User: What surface of the target, antibiotic biosynthesis monooxygenase from Arthrobacter, does this 94-residue minibinder cover?

Target: METSAYAIVHFFPGGTKDQYEASVAAAHPGEGQRPPGQIFHAAGPSDGGWRVIAIHESKESWESFRDSTLMPLLQKGVEGGFTTMPEATEIPLHNLLM

Starting binder: SDEEFIKEFVKILKELKEILEKVLVKLEKELEKKGGKDKVLLNLRGRTAFLLYFITETLKSLDEKSPEYRKRFAEKQYEAVKEQIEEFKEVLGL

In silico complex, binder last:
């Protein structure tokens, strides 16, 4: 069975754990919960910054979260959040085994 | 018309994108002068950078969307984009 799952990997140069924690607190519905439509979330230090790996059930799910949640938060700004532009890699997944 | 409204919305998104690009350049220069540690400037750079990223992605993706989707998105975001244009123009006066 083919999947419509869609991965988005963000890399934040110079990003820190504390900046990530602040950003997640602002963007996610509650402690330990993922946004609607996000089926996977992982994050950690990488290459002198912070890397966030998210998989949404579809590209449309990612775009909905981006447009309805992330964009309004970033229009206001997130205190203590990331301070650099992310580098994004988007992947329409061919296969997903979890 | 719906087509004219969507064209106007794309125009103001591009205007905001250009303003944010200029703000980001200015912020990088101001941060360099202050040793890169000014918390107010770092926060503003983060907000500017993220917004620039999302507007750039929005401009790429709108051509792939139905006219109905584009109209609904424009209706939801038009006023916010207009307000941000004015807000970030003020930042350029730093």
């Amino acid at each position: 069975m083919e999947t419509s799952a869609y991965a988005i990997v963000h890399f934040f140069p110079g990003g820190t754990k504390d900046q990530y924690e602040a950003s997640v607190a602002a963007a996610h519905p509650g402690e330990g919960q993922r946004p609607p439509g996000q089926i996977f979330h992982a994050a950690g230090p990488s290459d002198g910054g912070w890397r966030v790996i998210a998989i949404h059930e579809s590209k449309e799910s990612w775009e909905s979260f981006r447009d309805s949640t992330l964009m309004p938060l970033l229009q206001k700004g997130v205190e203590g959040g990331f301070t650099t532009m992310p580098e994004a890699t988007e992947i329409p997944l061919h296969n997903l085994l979890m | 018309s719906d087509e004219e409204f969507i064209k106007e919305f794309v125009k103001i998104l591009k205007e905001l994108k250009e303003i944010l690009e200029k703000v980001l350049v200015k912020l990088e220069k101001e941060l360099e002068k202050k040793g890169g540690k000014d918390k107010v400037l770092l926060n503003l750079r983060g907000r500017t950078a993220f917004l620039l990223y999302f507007i750039t992605e929005t401009l790429k993706s709108l051509d792939e969307k139905s006219p109905e989707y584009r109209k609904r998105f424009a209706e939801k975001q038009y006023e916010a984009v207009k307000e941000q244009i004015e807000e970030f123009k003020e930042v350029l006066g730093l």

Advisor: Its second and third helices cover a helical stretch of the target from Glu63 to Lys76, the following loop through Pro86, and strand residues including His10 and Phe12. All structures and outcomes here are computed, not measured. Each round is compared with the baseline, the best design so far.

User: What about tyrosine in place of the binder's Lys65, with threonine in place of Gln77?

Advisor: Lys65 forms a salt bridge with target Glu63, and Gln77 hydrogen-bonds to target Gln75. The pair ranks far worse. No reliable binding arrangement emerges; losing either polar link could be responsible.

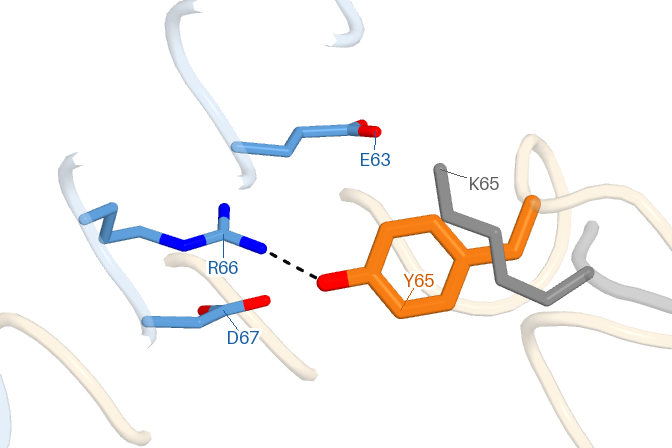
Tyrosine in place of Lys65, with the old side chain gray, the new one orange, and target Glu63, Arg66 and Asp67 blue. Each close-up shows one of several predicted models, with close polar atoms joined by dashes; the discussion ignores those that don't recur across predictions.

User: And asparagine in place of Gly46?

Advisor: Gly46 only grazes target Phe82, Thr83 and Thr84. Asparagine comes out behind in the prediction. The binder's placement becomes uncertain, perhaps because a side chain crowds that loop.

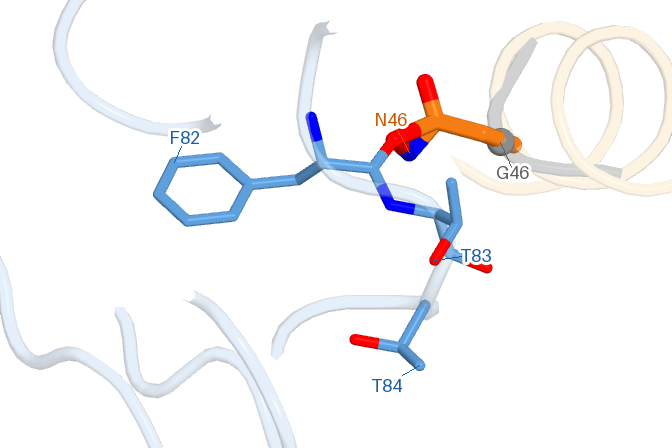
Asparagine in place of Gly46, beside target Phe82, Thr83 and Thr84.

User: Phenylalanine in place of Arg47?

Advisor: Arg47 hydrogen-bonds to the target's Gln75 backbone and rests against Lys76 and Gly77. The substitution is predicted to be beneficial and joins the baseline. The ring meets target Leu74, Gln75 and Gly77, while binder Tyr53 gains contact with target Met85. Added packing may outweigh the lost bond.

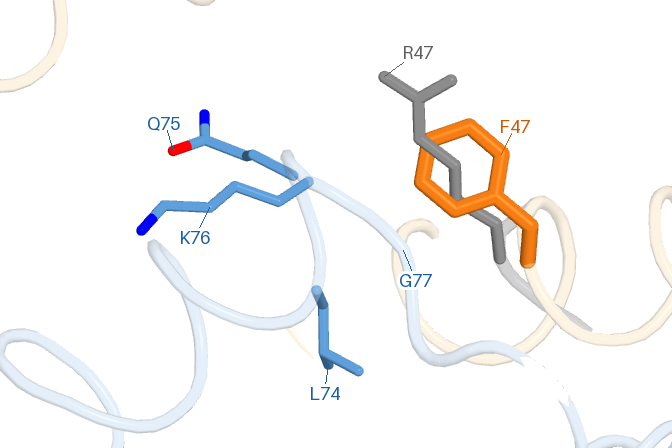
Phenylalanine in place of Arg47, with target Leu74 through Gly77.

User: How does alanine in place of Arg45 fare?

Advisor: Arg45 hydrogen-bonds to the backbone of target Thr83. Alanine is predicted to diminish binding sharply. No convincing complex forms, plausibly because a methyl group cannot supply that bond.

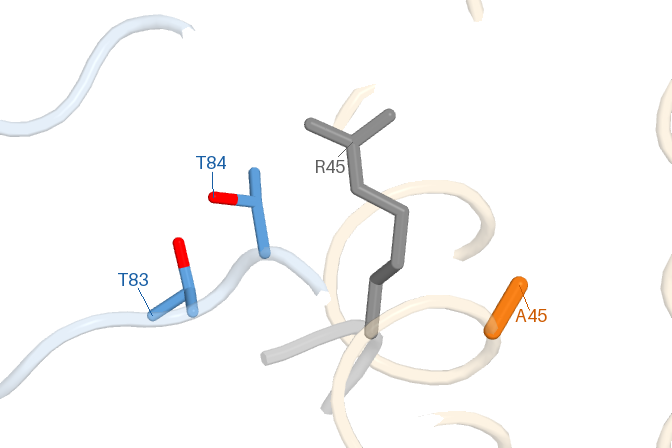
Alanine in place of Arg45, near target Thr83 and Thr84.

User: Valine in place of both Phe50 and Thr58?

Advisor: Phe50 lies against target Phe12, Leu74 and Pro86, and Thr58 hydrogen-bonds to target Asp67. This round comes out far behind in the prediction. Val50 retains only Leu74, and Val58 touches target Met71 without the bond. An underfilled hydrophobic patch, the missing hydroxyl or both could explain it.

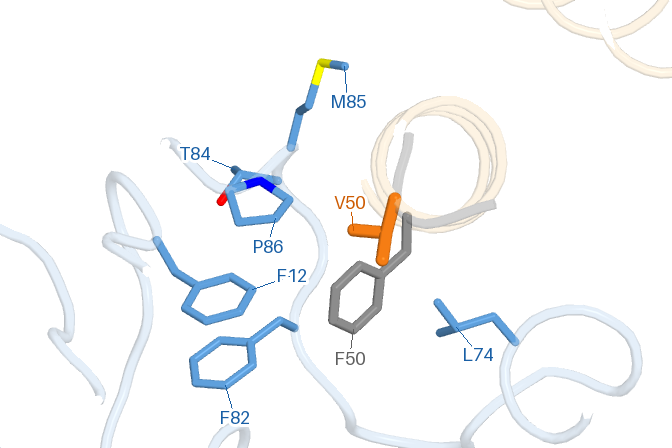
Valine in place of Phe50, with target residues including Phe12, Leu74 and Pro86.

User: What about lysine in place of Thr58?

Advisor: This also removes the hydroxyl bonded to target Asp67, and it ranks far worse. The binder has no dependable placement. Although its charge complements aspartate, lysine may be too long here.

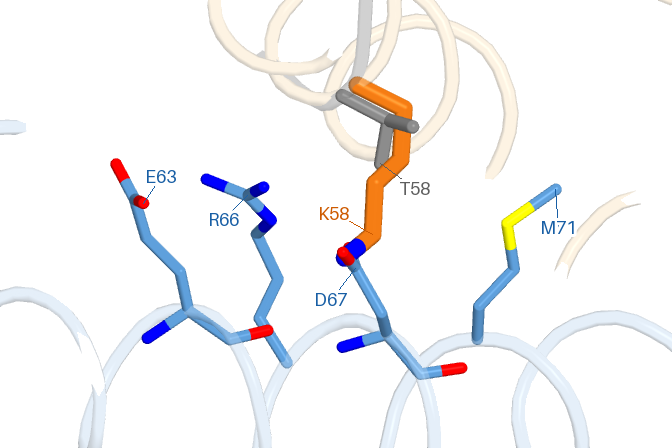
Lysine in place of Thr58, overlaid on the earlier pose near target Arg66, Asp67 and Met71.

User: Leucine in place of Phe54, with asparagine in place of Gln84?

Advisor: Phe54 contacts target Arg66, Leu70 and Leu74; Gln84 touches and hydrogen-bonds to target Gln75. Together the substitutions are predicted to boost binding greatly, and both enter the baseline. Leu54 keeps the ring's partners and adds target Met71, while Asn84 bonds to both the side chain and backbone of Gln75.

Nearby, binder Leu51 gains target Leu74 and Gln75 as binder Phe47 loses them, and binder Asn43 bonds to the target's Val78 backbone. Smaller side chains may let the helices settle more snugly, though neither substitution can be credited alone.

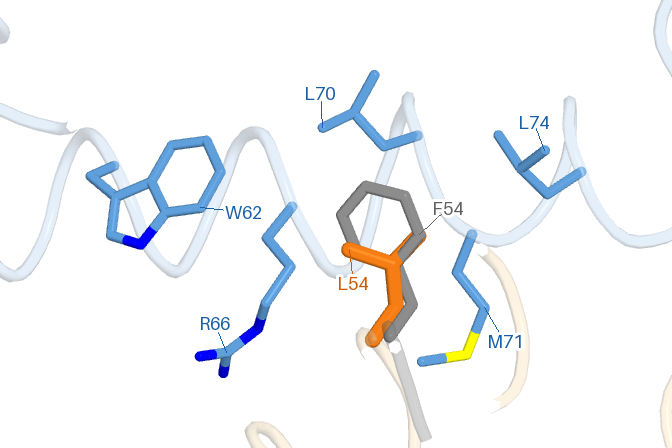
Leucine in place of Phe54, among target Trp62, Arg66, Leu70, Met71 and Leu74.

User: And aspartate in place of Glu57?

Advisor: Glu57 sits near target Glu90, another negative charge. Aspartate is predicted to be strongly deleterious. No trustworthy pose results, and the contacts do not explain why a shorter acid costs so much.

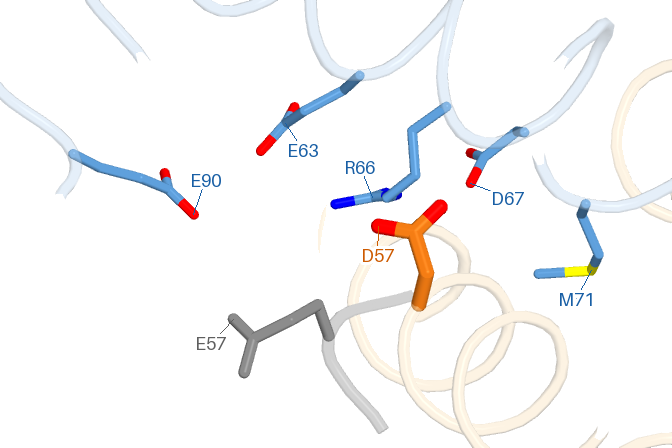
Aspartate in place of Glu57, overlaid on the earlier pose with target residues including Arg66 and Glu90.

User: Isoleucine in place of Thr58?

Advisor: Thr58 now hydrogen-bonds to target Arg66 and Asp67 and touches Met71. Isoleucine ranks far worse. The complex is left unresolved; since isoleucine keeps threonine's branching, small size and a hydroxyl seem to be what matter.

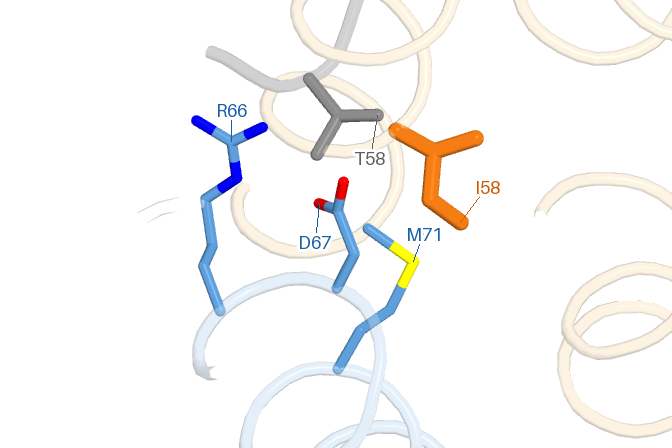
Isoleucine in place of Thr58, overlaid on the earlier pose beside target Arg66, Asp67 and Met71.

User: What does aspartate in place of Leu54 do?

Advisor: Leu54 nestles among target Arg66, Leu70, Met71 and Leu74. Aspartate comes out far behind in the prediction. The binder finds no clear seat, probably because burying a charge in this largely oily patch is costly.

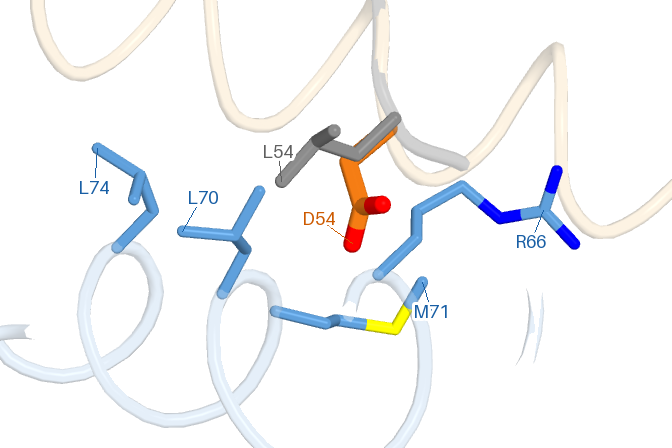
Aspartate in place of Leu54, overlaid on the earlier pose among target Arg66, Leu70, Met71 and Leu74.

User: And aspartate in place of Leu54 together with valine in place of Gln77?

Advisor: Leu54 fills that same patch, and Gln77 hydrogen-bonds to target Gln75. The pair is predicted to diminish binding severely. Placement is again uncertain. Aspartate alone does comparable harm, so this says little about valine.

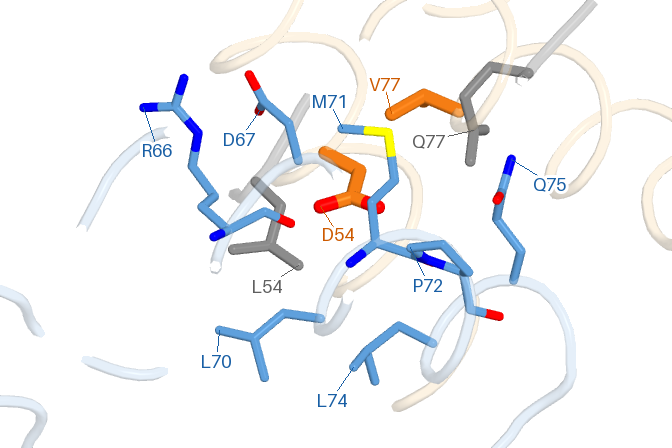
Aspartate in place of Leu54 and valine in place of Gln77, overlaid on the earlier pose near target Leu70, Met71, Leu74 and Gln75.

User: Arginine in place of Phe47?

Advisor: In this baseline, Phe47 touches only target Gly77. Arginine ranks better and is carried forward. It hydrogen-bonds to the target backbone at Leu74 and Gln75 and lies along Lys76 and Gly77. Binder Val81 gains a backbone bond to target Gln75, while binder Asn84 loses its bonds there. The preference has reversed since round three, probably because the ring has less to rest on once Leu54 and Asn84 are present.

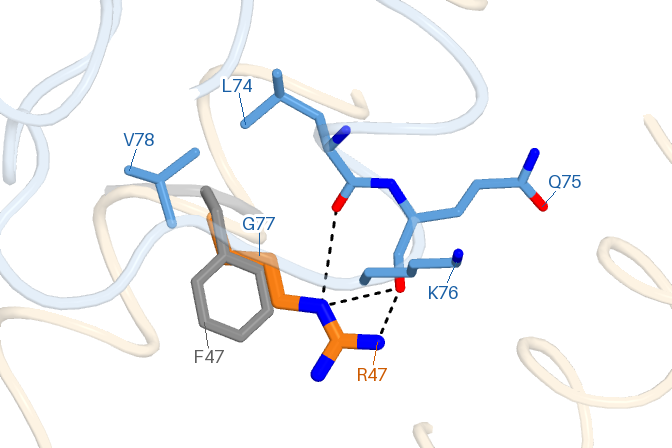
Arginine in place of Phe47, with target Leu74 through Val78.

User: How about isoleucine in place of Arg47?

Advisor: Arg47 holds the target's Leu74 and Gln75 backbone. Isoleucine is predicted to be highly deleterious. It meets only Gln75, through packing and a bond between backbones. A short, branched side chain presumably offers neither arginine's bonding nor phenylalanine's reach.

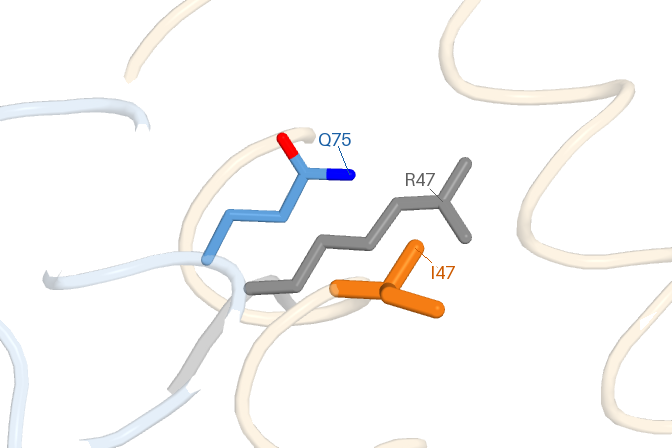
Isoleucine in place of Arg47 near target Gln75, with the old binder overlaid on the new pose.

User: Valine in place of Gln77, by itself?

Advisor: Gln77 touches target Pro72 and hydrogen-bonds to Gln75. Valine ranks far worse. It merely brushes target Met71, and the binder shifts. Binder Lys39 gains a salt bridge to target Glu79, but binder Leu42, Asn43 and Arg47 each lose a former contact. Glutamine's longer, polar side chain may keep the binder aligned.

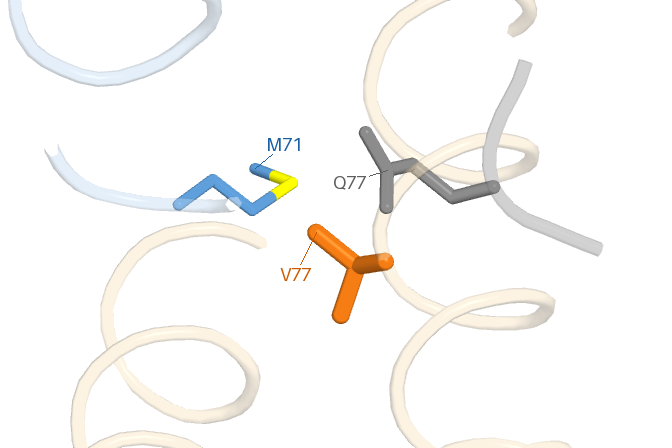
Valine in place of Gln77 near target Met71, with the old binder overlaid on the new pose.

User: Glutamate in place of Arg47, plus histidine in place of Ser61?

Advisor: Arg47 bonds to the target's Leu74 and Gln75 backbone, and Ser61 to target Arg66. This round comes out behind in the prediction. Glu47 touches target Gly77 and bonds to the Val78 backbone instead, while His61 finds no lasting partner. Either set of lost bonds could contribute.

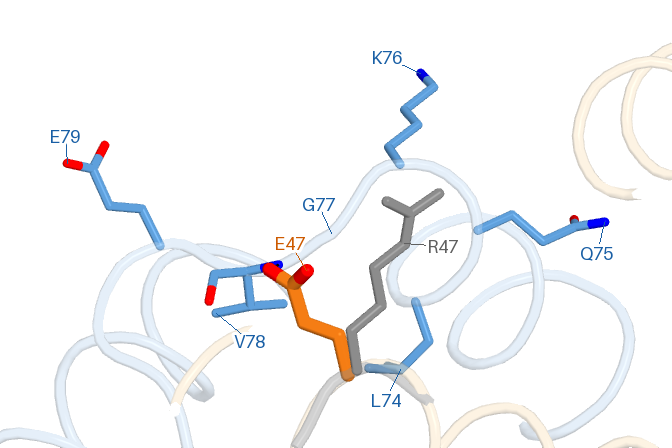
Glutamate in place of Arg47, with target Leu74 through Glu79.

User: Tyrosine in place of Leu42?

Advisor: Leu42 leans on target Thr83. Tyrosine is predicted to diminish binding. It keeps that contact, so the local contacts offer no explanation. Farther away, binder Gln77 and Val81 lose their bonds to target Gln75 as binder Asn84 gains one, a rearrangement that may matter.

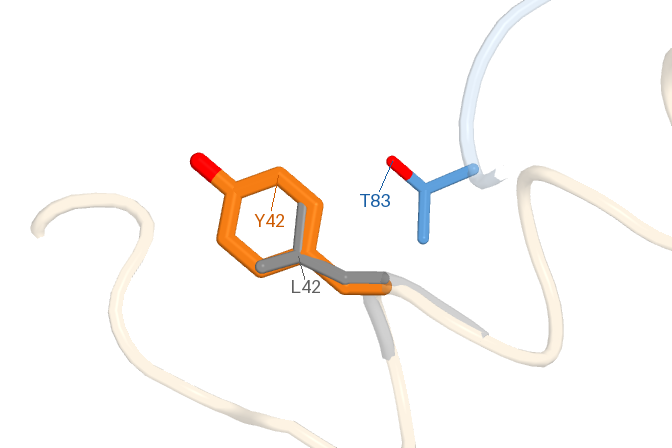
Tyrosine in place of Leu42, beside target Thr83.

User: Which design ranks best overall?

Advisor: The baseline from round twelve, which ranks far better than the start and has a confidently predicted interface. It differs only by leucine in place of Phe54 and asparagine in place of Gln84.

Final binder: SDEEFIKEFVKILKELKEILEKVLVKLEKELEKKGGKDKVLLNLRGRTAFLLYLITETLKSLDEKSPEYRKRFAEKQYEAVKENIEEFKEVLGL

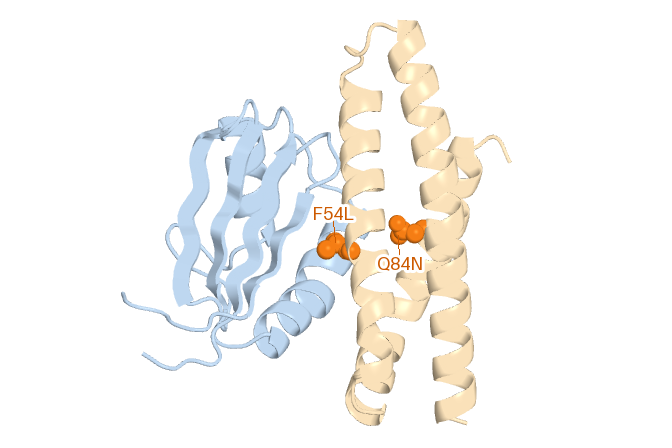
The final complex, with the target pale blue, the binder pale orange, and binder Leu54 and Asn84 as orange spheres.

User: What does this target want from a binder?

Advisor: The predictions favor a hydrophobic center: a large ring at binder position 50 against target Phe12, Leu74 and Pro86, and leucine at 54 against the target helix, tested alongside asparagine at 84. Binder Tyr53, never varied, adds packing and a hydrogen bond to target His10.

Around that center, they favor hydrogen bonders of suitable length: binder Arg45 and Arg47 reaching target backbone, Thr58 meeting target Arg66 and Asp67, and Gln77 meeting target Gln75. The choice at 47 depends on the rest of the interface, so it merits retesting after other changes.

They also favor keeping binder Leu42, Gly46 and Glu57, and avoiding negative charge at 54, bulkier side chains at 58, alanine at 45, isoleucine at 47 and valine at 77.